The target is protein GrpE.

Target sequence: MSQETEKDLEQTQNEELVEEAQSDEKKDQEVDPVEAAQAEAAEYKDKYIRAHADFENAKKRLEKDKMNAVAYANESFAKDILAVLDSFENALSAIEGANKENAAEVLEKMQEGVKLTYEQLKKVLEKNSIKEIESKGTFNPEVHQAIMQVDSDEHKTDDIVQVMQKGYTIKDRVLRPAMVSTAK

Starting minibinder sequence: SDDDDFSILEILDQIIAILKKILAIVENMDDDDSKEKKLAIKILKTIIKIFEIAEKLYKEFGVDDDSPEGKEIKKKLKKFKKLFKKILKKLQ

Predicted complex (target, then binder):
């Protein structure tokens, strides 16, 4: 009688006993501890899947709302630009009739109209929270980009000497850094 | 007719380039430092600044060129481009 036969019988008996124990607990309306744990685990798994789906759906809805808000802001911006272009068209309207005899009058009308148009465009910048980066005094690497260093008797080391290209922020985010020269 | 293929940003770049050519010609005219020449230069520089700012704003906020507002903007920009091209031709 081999050791192998005893192992096979023991495995078969163990499988049968486990099945009977589980069945008897259900038939007696008592909760099998293994089935209760499996049911609880399945319930938590279902809650997790539902919560994850809800989160993904909320995320998709928020992304759509963000894109719609961006689209609305762009439409408002386009209408503001159209108003600026209309004002500009009016400022330039006298060009078609300009000659040597009325040149000074045409230029003065154009200067006034173009100046008003420029001021209107600056209001559109302000409405959209676009601001020029202040580029006087000490270099600030969060908003400035140094493209060269120069000698200056009038400035402290690392002070901004000259603005090579203006920088801008939008709602306090850097849109484009100011490109500057700094003192050695 | 074929200009309809250009984007708003491309038309803005073209307008700015034309205006800079006009400015260079006006700056180099026979040197009568007249009040009129100085005023014309100031106006041209301001016009260039207006279009450069508008181009930057369009790069950041961009409107679909095919939207109703985008089509209207493009139509007005084509009129400005045509006007400035005519002026450039008269100066050359």
């Amino acid at each position: 009688m081999s050791q192998e036969t005893e192992k096979d019988l023991e495995q078969t008996q163990n499988e049968e006993l486990v099945e009977e124990a589980q069945s008897d607990e259900k038939k007696d309306q008592e909760v099998d501890p293994v089935e209760a744990a499996q049911a609880e685990a399945a319930e938590y798994k279902d809650k997790y899947i539902r919560a994850h789906a809800d989160f993904e759906n909320a995320k998709k809805r928020l992304e759509k709302d963000k894109m719609n808000a961006v689209a609305y802001a762009n439409e408002s911006f386009a209408k503001d630009i159209l108003a600026v272009l209309d004002s500009f068209e009016n400022a330039l309207s006298a060009i078609e009739g300009a000659n040597k005899e009325n040149a000074a009058e045409v230029l003065e009308k154009m200067q006034e109209g173009v100046k008003l148009t420029y001021e209107q465009l600056k209001k559109v910048l302000e409405k959209n929270s676009i601001k020029e980066i202040e580029s006087k005094g000490t270099f600030n690497p969060e908003v400035h980009q140094a493209i060269m260093q120069v000698d200056s008797d009038e400035h402290k080391t690392d002070d901004i000497v000259q603005v090579m290209q203006k920088g801008y922020t939008i709602k306090d985010r850097v849109l484009r850094p100011a490109m500057v020269s700094t003192a050695k | 007719s074929d200009d309809d293929d250009f984007s708003i940003l491309e038309i803005l770049d073209q307008i700015i380039a034309i205006l800079k050519k006009i400015l260079a010609i006006v700056e180099n005219m026979d040197d009568d430092d007249s009040k009129e020449k100085k005023l014309a230069i100031k106006i041209l520089k301001t016009i260039i600044k207006i279009f450069e700012i508008a181009e930057k704003l369009y790069k950041e906020f961009g409107v679909d060129d095919d939207s109703p507002e985008g089509k209207e903007i493009k139509k007005k920009l084509k009129k400005f481009k045509k006007l400035f091209k005519k002026i450039l031709k008269k100066l050359q």

Every structure and every verdict on binding here is a prediction from a modeled interface, not a measurement.

The first step is L39M, and the calculation is indifferent to it. Leu39, in the binder's second helix, rests against the target's Leu107, Glu108 and Gln111. Methionine keeps Leu107 and Glu108 but lets go of Gln111, and farther along the helix binder Ile50 loses touch with target Leu121. A flexible nonpolar chain seems an adequate substitute for leucine here. The starting design remains the parent, the best design so far, on which each new edit is made.

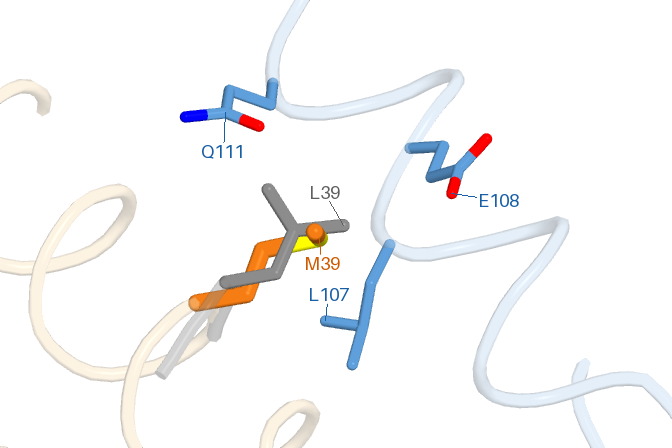
L39M beside target Leu107, Glu108 and Gln111, with the old side chain in gray, the new one in orange and target residues in blue. These views use one predicted model apiece and draw its polar contacts as dashes; a bond that most other predictions lack is treated as absent in the text.

Next comes K76I, whose predicted effect is negative. Lys76, in the binder's third helix, lays its hydrocarbon stem against target Leu82 and Leu85, while its charged tip forms salt bridges with Asp86 and Glu89. The isoleucine variant cannot be placed reliably on the target, so its contacts are unknown. A likely explanation is that isoleucine, though hydrophobic, has nothing to offer the acidic residues. Lysine stays.

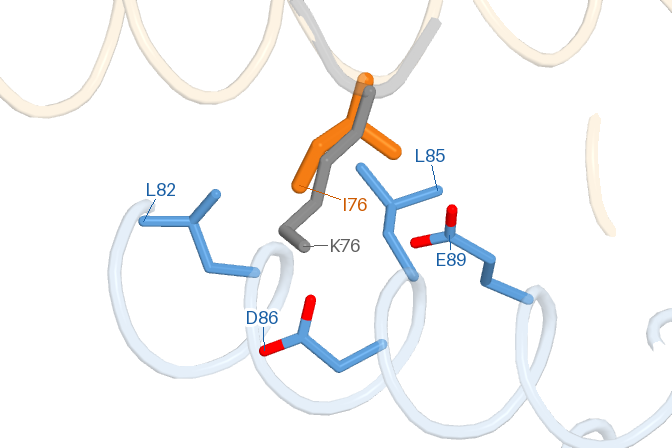
K76I with target Leu82, Leu85, Asp86 and Glu89.

F80R is disfavored by the calculation. One turn along the same helix, binder Phe80 sits among target Leu85, Phe88, Glu89 and Leu92. With arginine there, no dependable arrangement of the complex emerges. Although acidic target residues lie nearby, this patch is mostly nonpolar, and it probably accommodates an aromatic ring better than a charged group that is costly to remove from water. The parent keeps Phe80.

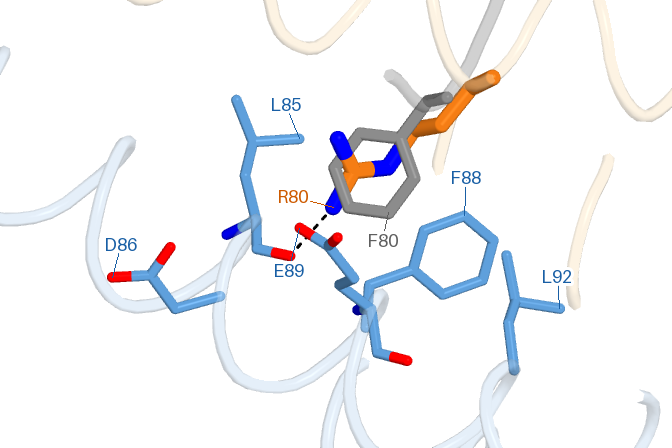
F80R among target Leu85, Asp86, Phe88, Glu89 and Leu92.

For Y58F, the predicted effect is positive. Tyr58, late in the binder's second helix, touches target Phe77; phenylalanine holds that contact and also reaches Ile81. The side chains differ only by a hydroxyl group, and removing it may let the ring settle more comfortably against these nonpolar neighbors, at least in this sequence context. The variant becomes the parent.

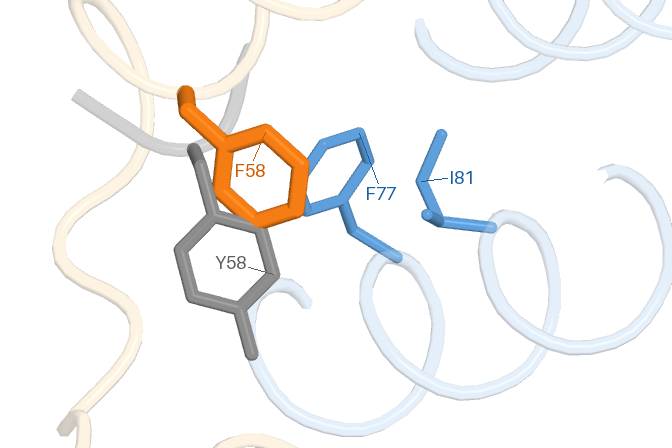
Y58F next to target Phe77 and Ile81.

The following step, K56M, is strongly favored by the calculation. In the parent, Lys56 of the second helix has no stable partner on the target. Methionine in its place nestles against target Tyr168, Leu175 and Arg176. The gain plausibly comes from covering this surface with a nonpolar side chain, and perhaps also from removing a positive charge that lies close to Arg176 in the starting model. Elsewhere, binder Glu60 gains contact with target Ile170, and binder Lys49 leans on target Tyr118 while approaching the similarly charged Lys166. Met56 is carried forward.

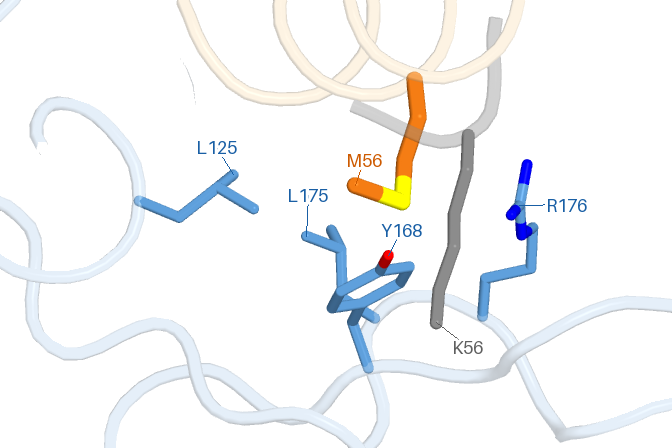
K56M with target Leu125, Tyr168, Leu175 and Arg176.

Made together, M56V/E60F leave the prediction about where it was. The shorter valine still touches target Tyr168 but no longer reaches Leu175 or Arg176. One turn away, the binder's new Phe60 covers target Ile170 and Leu175, as glutamate does, but gives up a salt bridge to Arg173. Each edit could be harmless, or one could offset the other, and this step cannot separate those possibilities. Neither is kept.

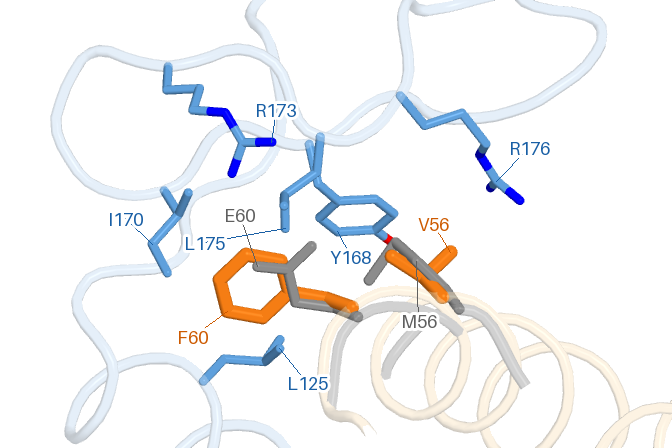
M56V/E60F facing target Leu125, Tyr168, Ile170, Arg173, Leu175 and Arg176.

L39S has a neutral predicted effect. Where binder Leu39 lies against target Leu107, Glu108 and Gln111, the small, polar serine only grazes Leu107 and Gln111. Since both methionine and serine are tolerated, this position appears to contribute little, even though leucine looks well engaged. The parent is unchanged.

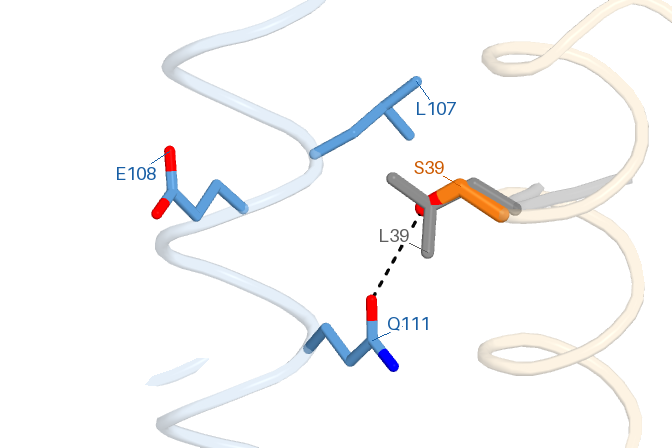
L39S near target Leu107, Glu108 and Gln111.

I47M is neither favored nor disfavored. Ile47, midway along the binder's second helix, contacts target Phe88 and Val114, and methionine meets the same residues. Binder Lys35 also picks up a contact with target Glu108, to no evident benefit. The nonpolar patch seems to accept a branched or an unbranched chain, and isoleucine stays.

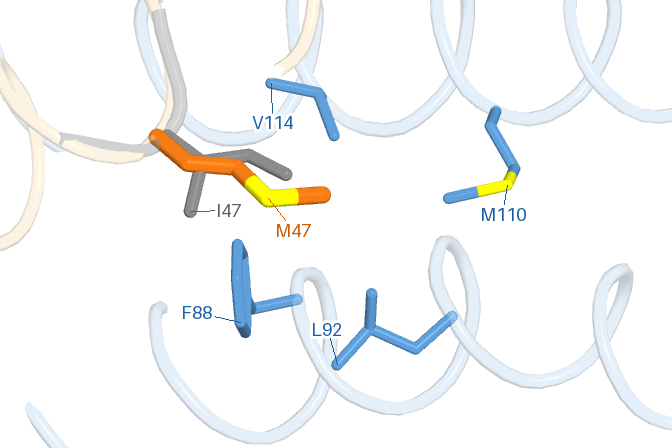
I47M with target Phe88, Leu92, Met110 and Val114.

The pair K49E/D65P is favored by the calculation. In the parent's second helix, Lys49 touches target Tyr118 but sits near the positive charge of Lys166. Glutamate lies against both, hydrogen-bonds to Tyr118 and turns the likely repulsion with Lys166 into a salt bridge. Binder position 65, in the loop between the second and third helices, has no lasting target contact as either aspartate or proline, though proline could stiffen the loop. In addition, binder Glu52 gains a hydrogen bond to target Gln165, and binder Phe61 reaches target Ile130. The charge reversal is the more visible explanation, but neither edit is tested alone, so the credit belongs to the pair. Both enter the parent.

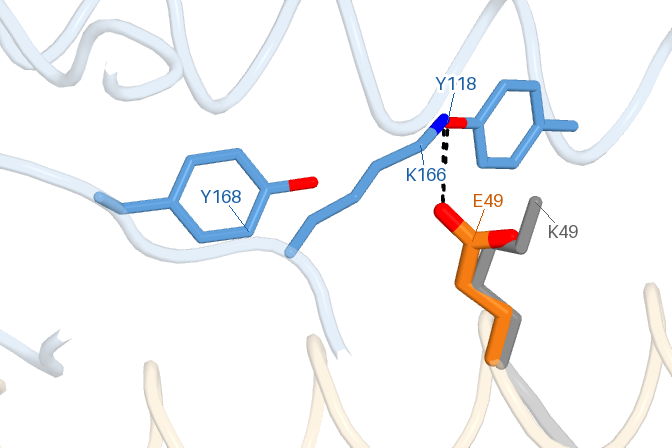
K49E beside target Tyr118, Lys166 and Tyr168.

With F61W, the calculation shows no clear change. Phe61, in the loop just after the binder's second helix, lies against target Phe77, Asn128, Ile130 and Ile170, and tryptophan has the same partners. Binder Thr46 gains contact with target Tyr118, while binder Glu60 parts from target Ile170. There appears to be room for a larger aromatic ring but no reward for it, so Phe61 remains.

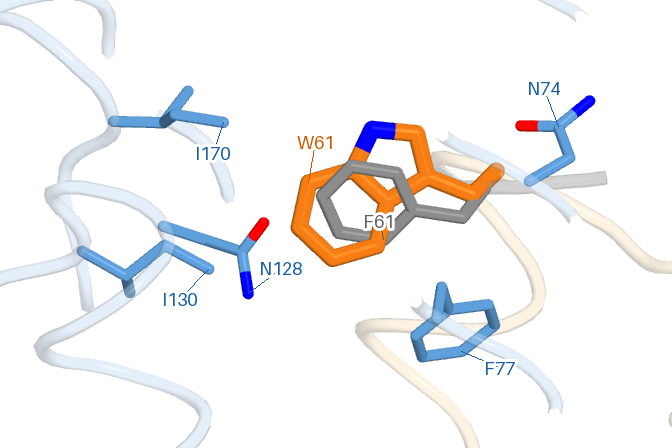
F61W among target Asn74, Phe77, Asn128, Ile130 and Ile170.

The predicted effect of E52D is strongly negative. Glu52, in the binder's second helix, hydrogen-bonds to target Gln165. Aspartate keeps that bond and adds a salt bridge to target Arg176, which looks attractive in isolation. However, the whole binder shifts on the target. Its Glu10 now meets target Leu85, and its Gln14 and Ile15 meet target Phe88. Meanwhile binder Leu39 loses target Gln111, binder Ile47 loses Phe88, and binder Glu49 loses its hydrogen bond to target Tyr118. The penalty probably reflects this rearrangement, though the local contacts do not show why a slightly shorter side chain should cause it. The edit is dropped.

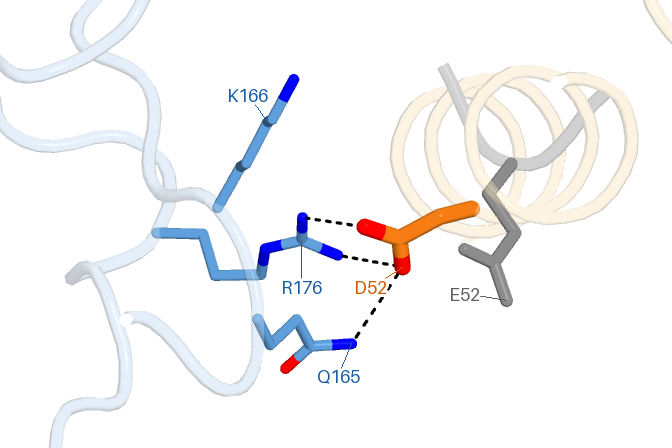
E52D with target Gln165, Lys166 and Arg176.

I50M comes out level with the parent. Ile50, in the binder's second helix, fits against target Thr117, Tyr118 and Leu121. Methionine retains these and extends to Phe88. The extra reach brings no predicted advantage, possibly because holding a more flexible side chain in place has its own cost. Ile50 is retained.

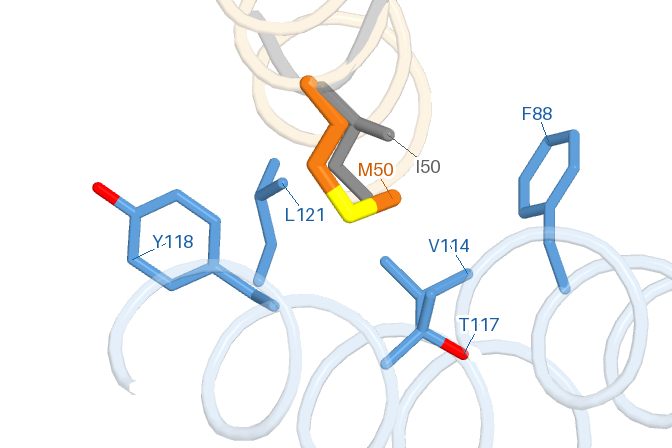
I50M facing target Phe88, Val114, Thr117, Tyr118 and Leu121.

F58Y, which restores the starting residue, makes no appreciable difference to the prediction. Tyrosine keeps target Phe77 and loses Ile81, mirroring the earlier Y58F step. The contacts do not explain why the earlier gain is not matched by a loss now. The parent has since changed at positions 49, 56 and 65, so the preference for phenylalanine may depend on context. Phe58 stays.

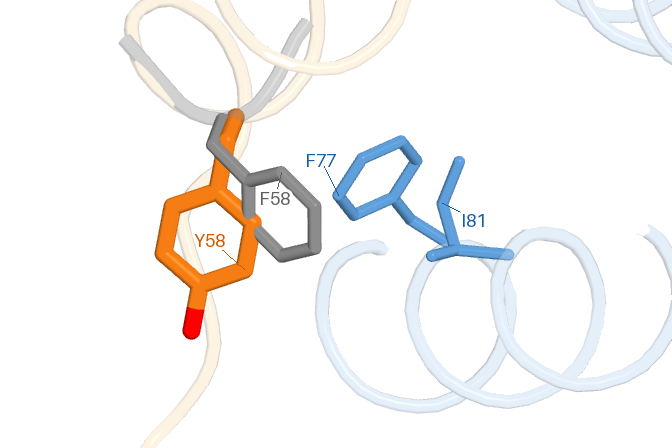
F58Y next to target Phe77 and Ile81.

For E52S, the predicted effect is neutral. Serine preserves the binder's hydrogen bond to target Gln165 and adds one to Arg176. Binder Thr46 gains contact with target Tyr118, while binder Glu49 loses both its hydrogen bond to Tyr118 and its salt bridge to target Lys166. These changes may cancel, or the Glu49 bonds may matter less than they appear to. Because serine is short and also engages Arg176, neither feature alone accounts for the result with aspartate. The parent keeps Glu52.

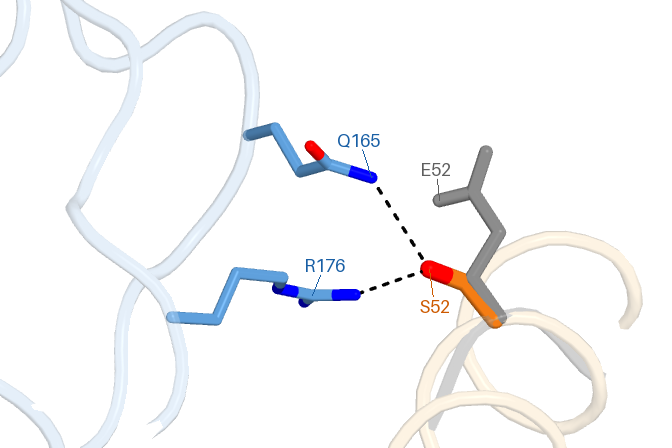
E52S with target Gln165 and Arg176.

The calculation treats E36G much as it does the parent. Glu36, early in the binder's second helix, rests on target Ala104 and Leu107, whereas glycine, with no side chain, only brushes Leu107. Taken with the edits at position 39, this suggests that this end of the helix carries little of the interface. Glycine is not adopted.

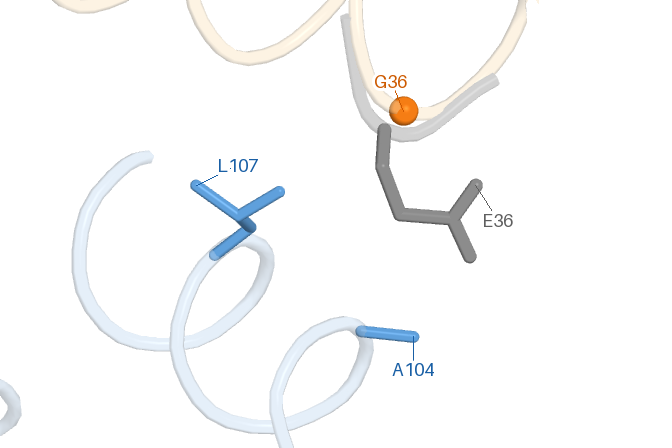
E36G near target Ala104 and Leu107.

I47M is tried on the current parent, and its predicted effect is again negligible. Methionine takes over isoleucine's contacts with target Phe88 and Val114, and this time binder Lys42 gains a contact with target Gln111. The same outcome in two backgrounds supports the view that either nonpolar side chain serves here. Ile47 remains.

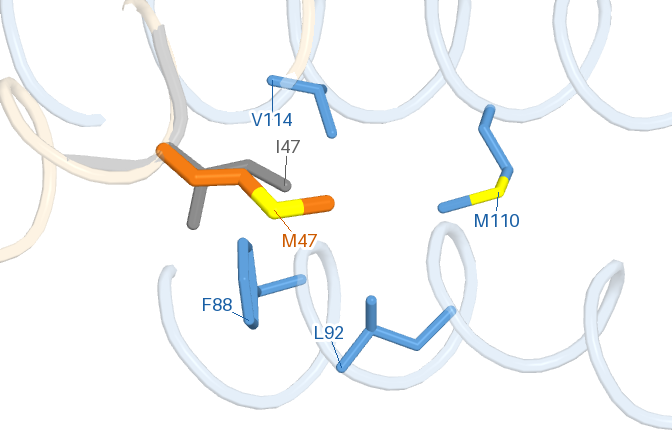
I47M among target Phe88, Leu92, Met110 and Val114.

F51L leaves the prediction essentially unmoved. Phe51, in the binder's second helix, sits against target Phe88, while the smaller leucine hardly reaches it. In the parent, binder Ile47, Phe80 and Phe84 also surround that ring, which may be why this contact can weaken without penalty. The parent stays as it is.

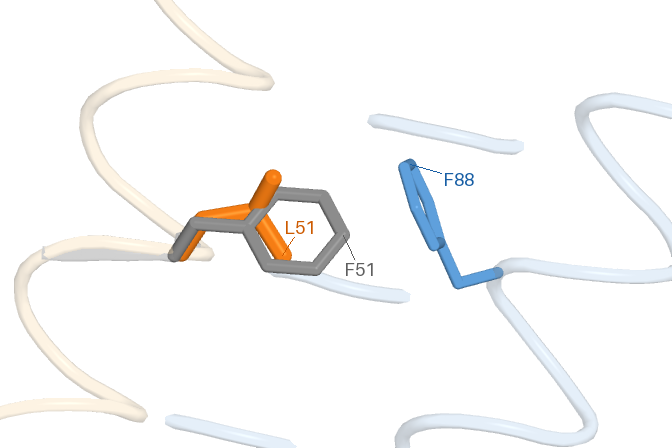
F51L beside target Phe88.

The combination F61R/F84Y is disfavored by the calculation. In the binder's loop, arginine still touches target Phe77 and forms hydrogen bonds to Asn128 and the backbone of Ala73, but it abandons Ile130 and Ile170. In the third helix, binder Tyr84 keeps target Leu92 and loses Phe88. The hydrogen bond from binder Glu52 to target Gln165 disappears, as does the salt bridge from binder Lys79 to target Glu89. Both edits bring polar groups to largely nonpolar sites, and the new hydrogen bonds apparently fail to repay the losses. Either edit, or both, could be responsible, and neither is kept.

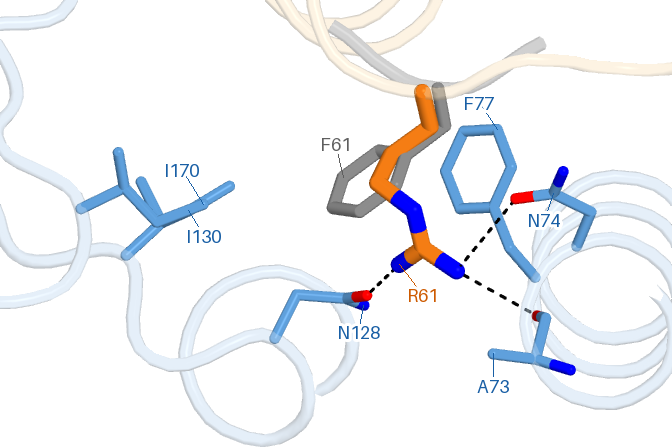
F61R with target Ala73, Asn74, Phe77, Asn128, Ile130 and Ile170.

The best design overall carries K49E/K56M/Y58F/D65P. The calculation strongly favors it over the start, and its interface is modeled with confidence.

Final minibinder sequence: SDDDDFSILEILDQIIAILKKILAIVENMDDDDSKEKKLAIKILKTIIEIFEIAEMLFKEFGVDPDSPEGKEIKKKLKKFKKLFKKILKKLQ

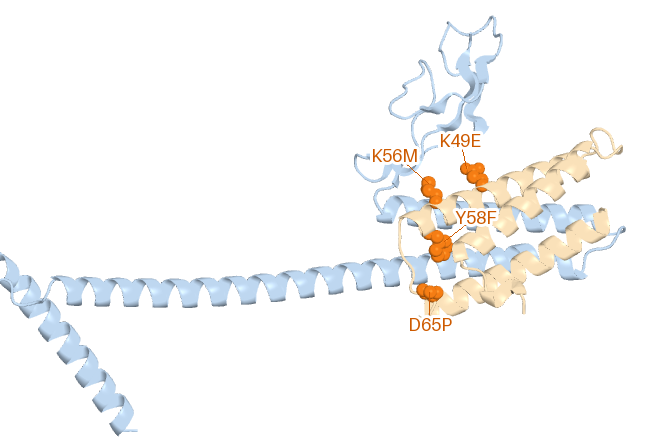
The whole final complex, with the target in pale blue, the binder in pale orange and the side chains that differ from the start as orange spheres.

Against GrpE, the predictions favor a broad nonpolar face built from the binder's second and third helices and the loop between them. Binder Ile43, Ile47, Ile50, Ile53 and Leu57 follow the target's helical surface from Leu107 to Leu125, with methionine an acceptable alternative at 47 or 50. Binder Phe80 and Phe84 cover target Phe88 and Leu92, and an aromatic ring at binder position 61 suits target Phe77, Ile130 and Ile170. The clearest single gain comes from methionine at binder position 56, against target Tyr168, Leu175 and Arg176. Phenylalanine at binder position 58 is preferred to tyrosine in one background and matches it in another.

Around this face, the predictions favor charges that complement the target's. Binder Lys76 pairs with target Asp86 and Glu89, and binder Glu49, favored together with Pro65, pairs with target Lys166. Binder position 52 accepts glutamate or serine opposite target Gln165, while positions 36, 39 and 51 tolerate smaller side chains. The edits to avoid, by these predictions, are isoleucine in place of binder Lys76, arginine in place of Phe80, the polar pair F61R/F84Y, and especially aspartate at position 52, where a new salt bridge comes with a shift of the whole binder.